Student: A tryptophan stands out at this site, sitting in a target helix near two isoleucines. The target is a bacterial methyltransferase type 11 domain-containing protein: MGILKSFFGNTRKPEGLLGRWMVAGMNRAHAEVADWGMQYLPQTGIAEIAELGCGGGRNVRALLQRYPTAKVTALDYSEISVEKTRRVNQREIQKGRCRIVQGDVSKLPFEDARFDLVTAFETVYFWPGPTESFREVYRILKPGGTFLIVNESDGMKAGDDKWLSAIDGLRIFNQAQLSGFLKEAGFCDITVYHDQKKHWLCLLAMREDS

The starting design is a 65-residue minibinder with two helices: MSKLSDEERRQLFWFLRMFDDLKEEVRRILKENGYDDVSEDEIEEIAKEIVKEAFEIWKEEFYKD

Predicted complex (target, then binder):
Amino acid sequence: MGILKSFFGNTRKPEGLLGRWMVAGMNRAHAEVADWGMQYLPQTGIAEIAELGCGGGRNVRALLQRYPTAKVTALDYSEISVEKTRRVNQREIQKGRCRIVQGDVSKLPFEDARFDLVTAFETVYFWPGPTESFREVYRILKPGGTFLIVNESDGMKAGDDKWLSAIDGLRIFNQAQLSGFLKEAGFCDITVYHDQKKHWLCLLAMREDS
Amino acid sequence: MSKLSDEERRQLFWFLRMFDDLKEEVRRILKENGYDDVSEDEIEEIAKEIVKEAFEIWKEEFYKD
């Protein structure tokens, strides 16, 4: 009663201010790790992009800006995320540069060999398999196409194991595990970028030419 | 209860990973305001309430309009 009432007891709820601070910090952190991973993407040769797990649409917008002549198809399991992403990117959808679909990464609603680039930001933790889902990514990539995975957790931080029981369906993979799943799915030429201090992980995996 | 979406789980994961940092920030703020003898249990309860509020704030913004 004392400390909570003395410190948080005004009508403006100090915990709400700190809560807003955390949300702002989270949004900055998510943007920072995504932009860090995007720096490793090919500069040219990218005309068709698939973004798997589009959330609120921020990274879709970033991809459209980075590749001003490319088309982005974004997919999310959640109808709400799809609708949010459409609103955020409405102008680009009207120009025919962007399309948002509801779908499941374990059975992607796309034809074989369609995309030059497939991206997944902070979503692989929840993918079925994940080798099963990575096979679907391999299938929809053109020969020579690139799959980018960016994770804000590298599976190497002490204490991460406690979150596995707290959040249903969460799996945190290290770079060796992810590389193994990608190889099982058929990917070659796997490059790993790792910020060990921040525990950020970025993998680029290629579908072989021809 | 409803099953959390992938996006909800991703945001919750971030908040929980920051929990120890949040506790240190709560401790610092309390000390600066003259509360030197706050127990670890009280600091933890304050931090839990802040995380709950942050998650609700994010949910309101994400599902808004």

How do we judge substitutions in it?

Tutor: Each trial is compared with the working design, the best one so far. Nothing here is measured; structures and outcomes alike are computed predictions.

Student: Is p.Asp6Asn predicted to improve on the starting design?

Tutor: No, they are roughly equal, so it is not kept. In the binder's first helix, Asp6 only grazes target Phe126, and asparagine merely brushes that ring and target Tyr77. The charge seems to matter little here.

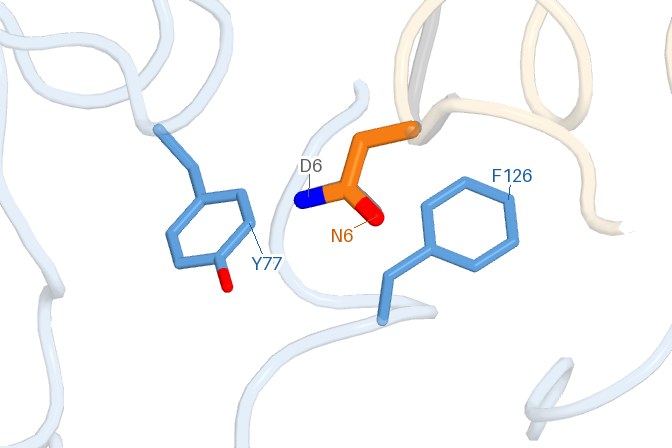
The p.Asp6Asn substitution beside target Tyr77 and Phe126, with the old side chain gray, the new one orange and target residues blue. These views use one predicted model apiece and draw its polar contacts as dashes; the text follows the consensus of the predictions, so the two can differ.

Student: Does p.Ile57Val damage the interface?

Tutor: No, predicted binding holds, though Ile57 stays. From the second helix, the shorter valine still meets target Gly19, Arg20 and Val23, giving up Gly16. That apparently covers enough of the patch.

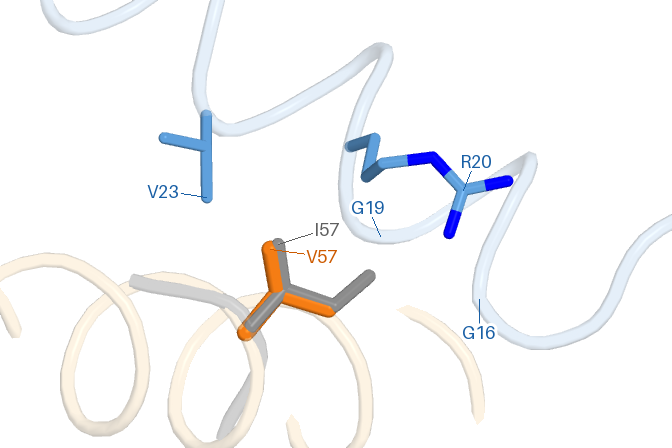
The p.Ile57Val substitution with target Gly16, Gly19, Arg20 and Val23.

Student: Does the p.Phe62His variant hold onto the target as well as before?

Tutor: No, it is predicted to hold less well. Binder Phe62, late in the second helix, rests against target Gly55, Ser81 and Lys84. Histidine trades that packing for a hydrogen bond to Ser81, and binder Trp58 loses target Val23. This particular exchange seems unfavorable.

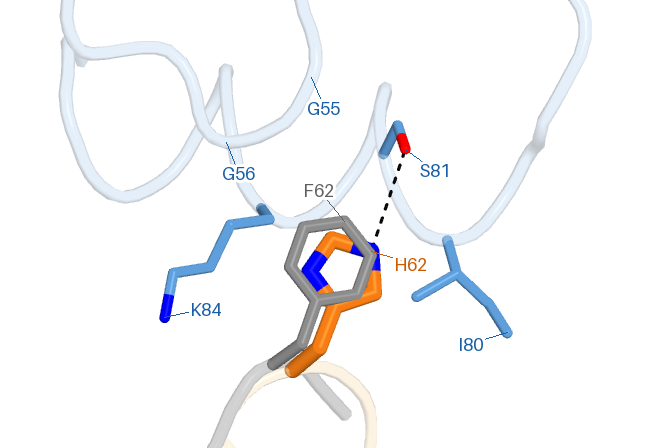
The p.Phe62His substitution with target Gly55, Ser81 and Lys84.

Student: With p.Trp14Asp, p.Arg27Lys and p.Lys59Tyr together, does the design bind less or more avidly?

Tutor: Less avidly, in the model. Binder Trp14, in the first helix, lies against target Gly25, Met26, Ala29 and His30 and hydrogen-bonds to Glu152. Aspartate keeps Met26 and bonds to His30, but brings negative charge near target Glu122 and Glu152. Repulsion is plausible, as binder positions 27 and 59 make no lasting target contact, but the trial isolates no single substitution.

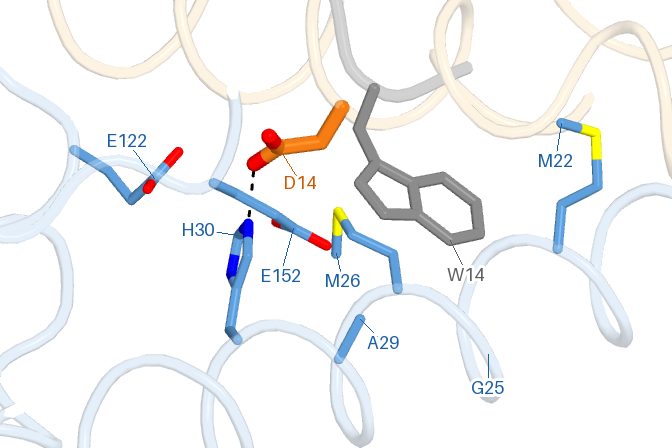
The p.Trp14Asp substitution with target Met26, His30, Glu122 and Glu152.

Student: If we make p.Glu25Lys, do we lose affinity?

Tutor: No, we gain predicted affinity, and Lys25 enters the working design. Glutamate at this first-helix position has no stable partner on the target, whereas lysine lies against target Leu18 and Trp21. Its long hydrocarbon stem probably suits those nonpolar side chains. Nearby, binder Val26 picks up target Phe7.

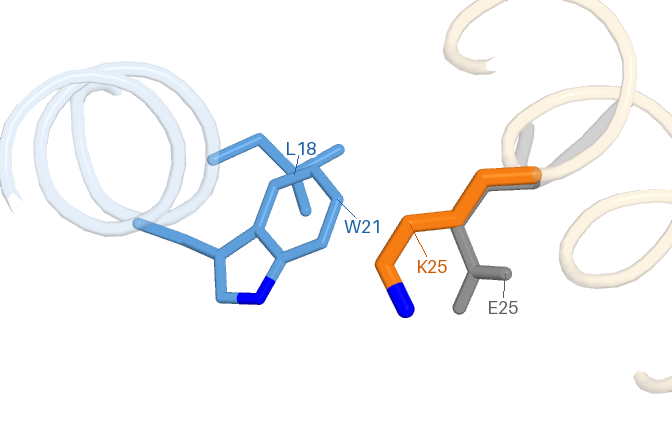
The p.Glu25Lys substitution with target Leu18 and Trp21.

Student: Would p.Glu53Phe count as affinity-maturing?

Tutor: No, it erodes computed affinity. Binder Glu53, in the second helix, sits near the like charge of target Glu15, but also hydrogen-bonds to the backbone of Gly16 and touches Gly19. Phenylalanine packs against Glu15 and Gly16 and cannot form that bond, a loss that may outweigh the relief from repulsion.

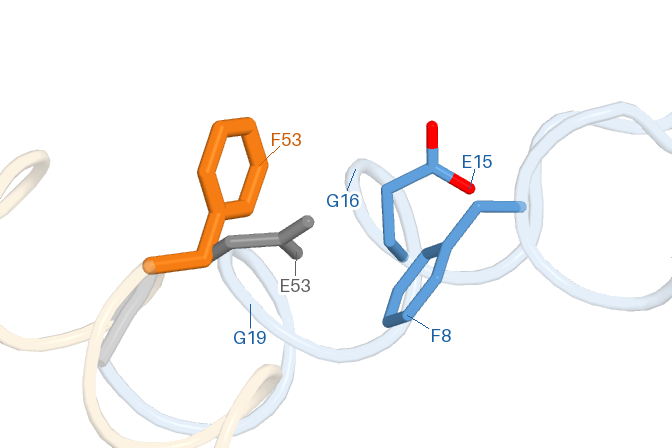
The p.Glu53Phe substitution with target Glu15, Gly16 and Gly19.

Student: Is p.Gln11Ser predicted to improve on the working design?

Tutor: Yes, and it is carried forward. Binder Gln11, in the first helix, touches target Met26 and hydrogen-bonds to His30. Serine retains only the Met26 contact, so the contacts do not explain the gain.

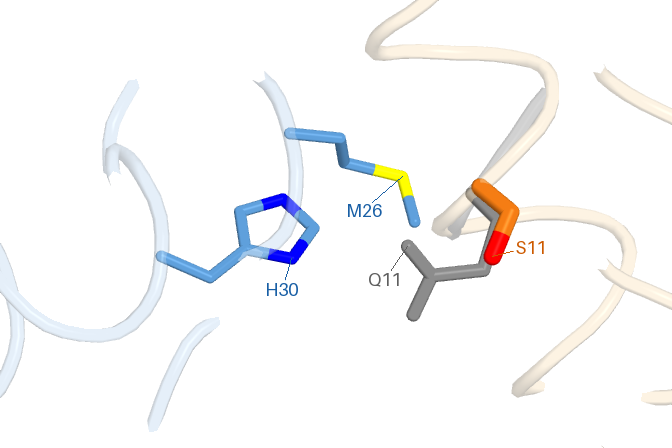
The p.Gln11Ser substitution with target Met26 and His30.

Student: Does p.Glu42Pro harm the interface?

Tutor: No, binding is expected to hold, and the working design stays as it is. Binder Glu42 leans on target Ile3, which proline scarcely reaches. Proline often disrupts helices, but may be tolerated this early in the second helix.

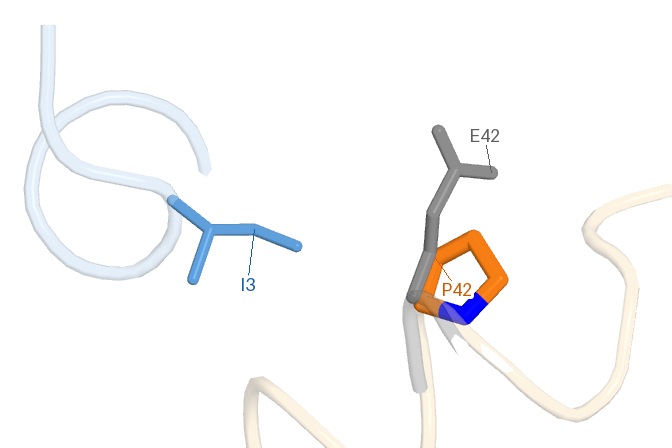
The p.Glu42Pro substitution with target Ile3.

Student: Does the p.Ala54Ile variant still grip the target as well?

Tutor: No, its predicted grip is far worse. Binder Ala54, in the second helix, nestles against target Gly19 and Met22. With isoleucine, the model cannot place the binder reliably, so there are no new contacts to read. Glycine lets helices approach closely, and a bulky branched side chain probably does not fit.

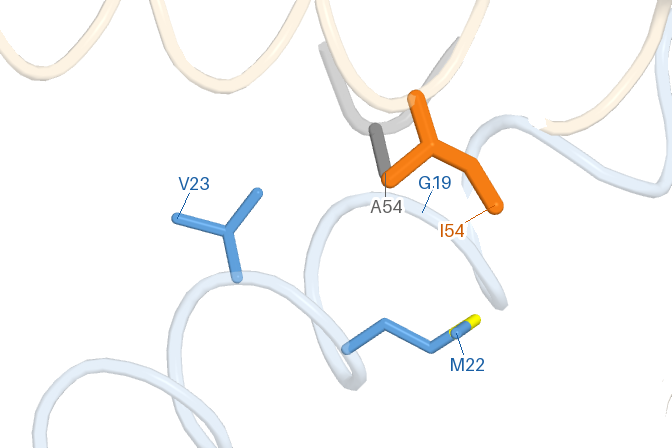
The p.Ala54Ile substitution with target Gly19, Met22 and Val23.

Student: Does p.Asp65Asn make the design bind less or more avidly?

Tutor: About equally avidly, by prediction, so it is set aside. At the binder's tail, aspartate skims target Arg87, while asparagine bonds to it through its own backbone. A hydrogen bond at a presumably mobile chain end may be worth little.

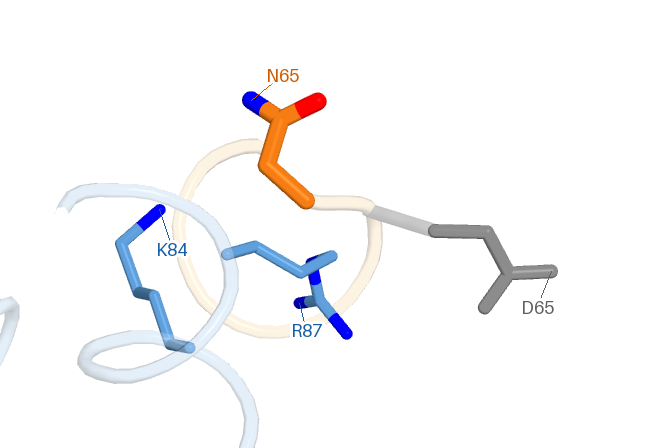
The p.Asp65Asn substitution with target Lys84 and Arg87.

Student: Does p.Phe62Trp cost us affinity?

Tutor: No, modelled affinity is kept, though Phe62 remains. Phenylalanine here contacts target Gly55, Ile80, Ser81 and Lys84. Tryptophan keeps these, adding Gly56 and a hydrogen bond from its backbone to Lys84. There seems to be room for a larger ring but no reward.

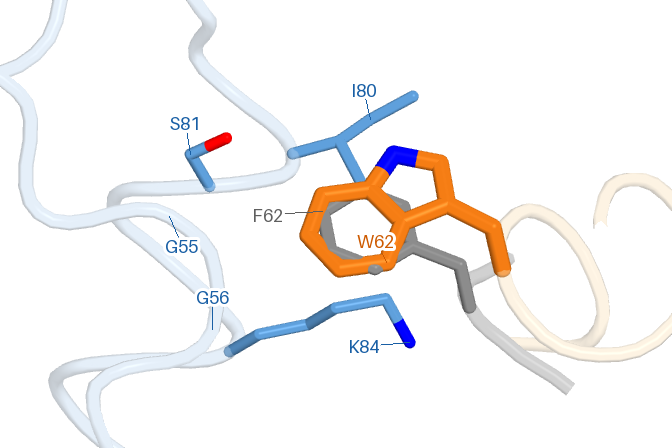
The p.Phe62Trp substitution with target Gly55, Gly56, Ile80, Ser81 and Lys84.

Student: Would p.Phe15Asp mature affinity?

Tutor: No, it erodes predicted affinity. Binder Phe15, in the first helix, covers target Met22, Val23 and Met26, while aspartate reaches only Met22. Binder Trp14 also loses its bond to target Glu152. A short, charged side chain is probably a poor match for so greasy a patch.

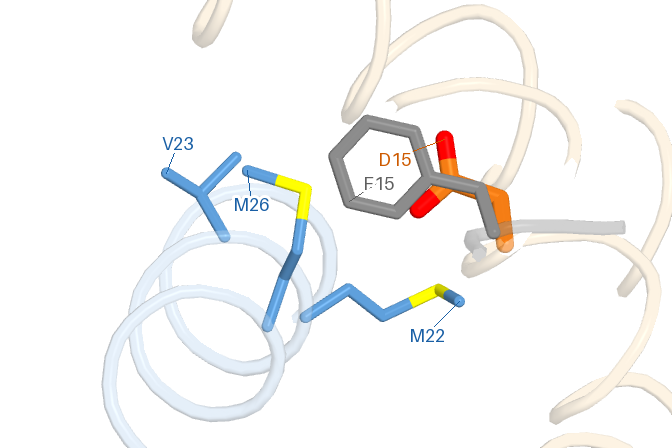
The p.Phe15Asp substitution with target Met22, Val23 and Met26.

Student: Are p.Glu7Ser, p.Trp14Gly and p.Ile50Thr together predicted to be an improvement?

Tutor: Yes, and all three join the working design. Early in the first helix, Ser7 hydrogen-bonds to target Ser81, replacing a glutamate close to the like charge of target Asp76. Gly14 gives up the tryptophan's broad packing and its bond to target Glu152. In the second helix, Thr50 keeps target Leu18 but loses Phe8 and Met22.

Meanwhile, binder Arg17 gains a salt bridge to target Glu122 and a hydrogen bond to Ser153, and binder Met18 meets target Trp21. Removing the large ring without adding an acid may let these neighbors settle in, but no substitution can take the credit alone.

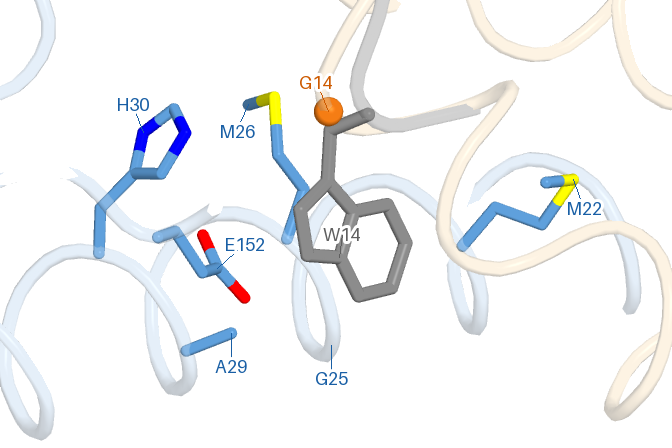
The p.Trp14Gly substitution with target Gly25, Met26, Ala29, His30 and Glu152.

Student: Do p.Arg9Lys, p.Lys31Arg and p.Tyr63Lys damage the interface?

Tutor: Yes, predicted binding suffers. In the first helix, Lys9 preserves arginine's contacts with target Phe126, Ile167 and the Asp168 backbone, and binder position 31 has no persistent contact either way. At the end of the second helix, Lys63 loses tyrosine's packing against target Ile80. Binder Arg17 also loses its bridge to target Glu122. Either loss could contribute, but the effects cannot be separated.

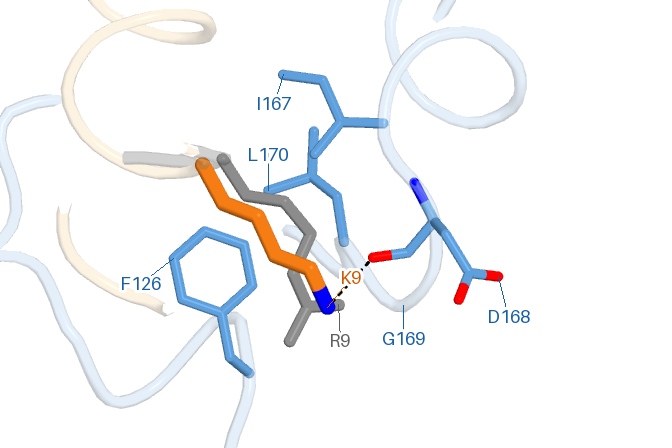
The p.Arg9Lys substitution with target Phe126, Ile167 and Asp168.

Student: With p.Arg10Val, p.Leu30Val and p.Phe62Ser, does the binder hold on as well as before?

Tutor: Yes, about as well in the model, though none is adopted. In the first helix, Val10 loses arginine's contact with target His30 and its bond to the Glu122 backbone, but packs against Glu122 and Phe126. Binder Val30 keeps target Phe7 and loses Leu4, while binder Ser62 only brushes target Lys84. New contacts, including binder Val26 and Ile46 against target Phe7, may compensate.

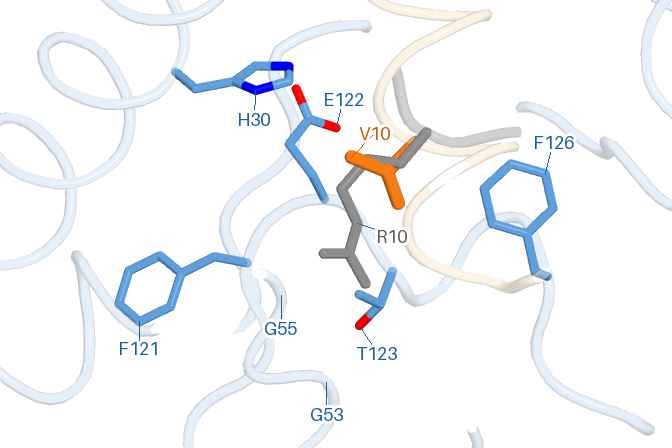
The p.Arg10Val substitution with target His30, Glu122 and Phe126.

Student: Do p.Leu12Ile, p.Arg17Glu and p.Phe62Leu make binding less or more avid?

Tutor: Less avid, as computed. Binder Ile12 touches target Ile167 just as leucine does, and binder Leu62 retains target Ile80 and Lys84. Binder Arg17, in the first helix, forms salt bridges with target Glu122 and Glu152 and hydrogen bonds with His30 and Ser153. Glutamate abandons these for a bridge to target Lys157, near the like charge of Asp160. The charge reversal is the likeliest cause, though it is not tested alone.

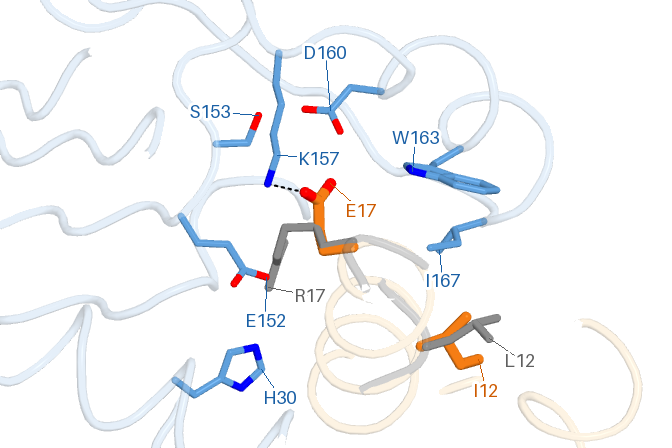
The p.Arg17Glu and p.Leu12Ile substitutions with target His30, Glu152, Lys157, Asp160 and Ile167.

Student: If we make p.Phe62Glu, does affinity fall?

Tutor: No, predicted affinity is kept, and the working design is unchanged. Glutamate replaces the ring's packing with a salt bridge to target Lys84, apparently a fair exchange. A ring therefore seems optional, and lost packing alone cannot explain the histidine result.

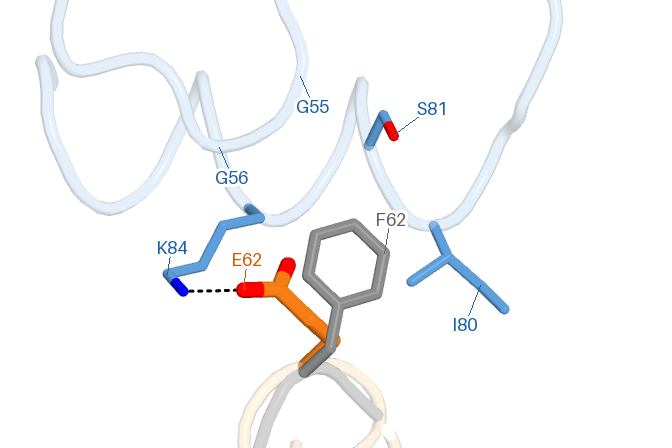
The p.Phe62Glu substitution with target Gly55, Ile80, Ser81 and Lys84.

Student: Which design comes out best overall?

Tutor: The one carrying p.Glu7Ser, p.Gln11Ser, p.Trp14Gly, p.Glu25Lys and p.Ile50Thr. It is predicted to be far better than the start, with a confidently modelled interface: MSKLSDSERRSLFGFLRMFDDLKEKVRRILKENGYDDVSEDEIEEIAKETVKEAFEIWKEEFYKD

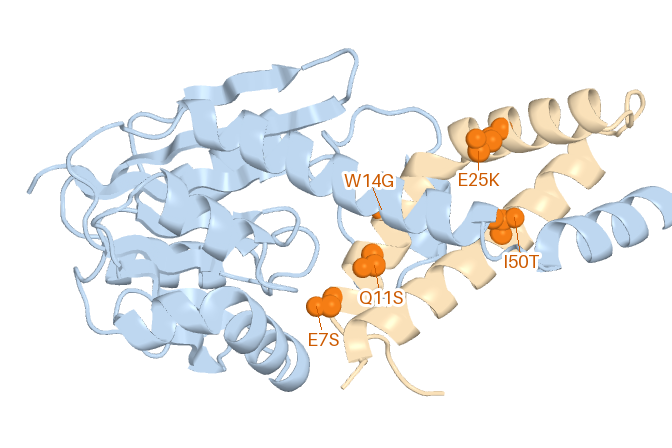
The final complex, with the target pale blue, the binder pale orange and side chains that differ from the start as orange spheres.

Student: So what does this target want from a binder?

Tutor: The predictions favor nonpolar cover along the target helix from Leu18 to Met26: on the binder, a hydrophobic side chain like Phe15, a small one like Ala54 and the long reach of Lys25. They also appear to favor positive charge at binder position 17, facing target Glu122 and Glu152. Binder Ser11 helps on its own, while Ser7, Gly14 and Thr50 are supported only as a set.

Binder Phe13 and Leu16 cover the target's Trp163 and Ile167, and binder Ile29, Leu30 and Tyr35 gather around target Phe7, though no trial tests these individually. Binder position 62 is more permissive, accepting phenylalanine, tryptophan or glutamate.

On the binder, the predictions argue against bulk at 54 above all, and against aspartate at 15, phenylalanine at 53 and histidine at 62. More tentatively, since the evidence comes from combined substitutions, they disfavor acids at 14 and 17 and the loss of Tyr63.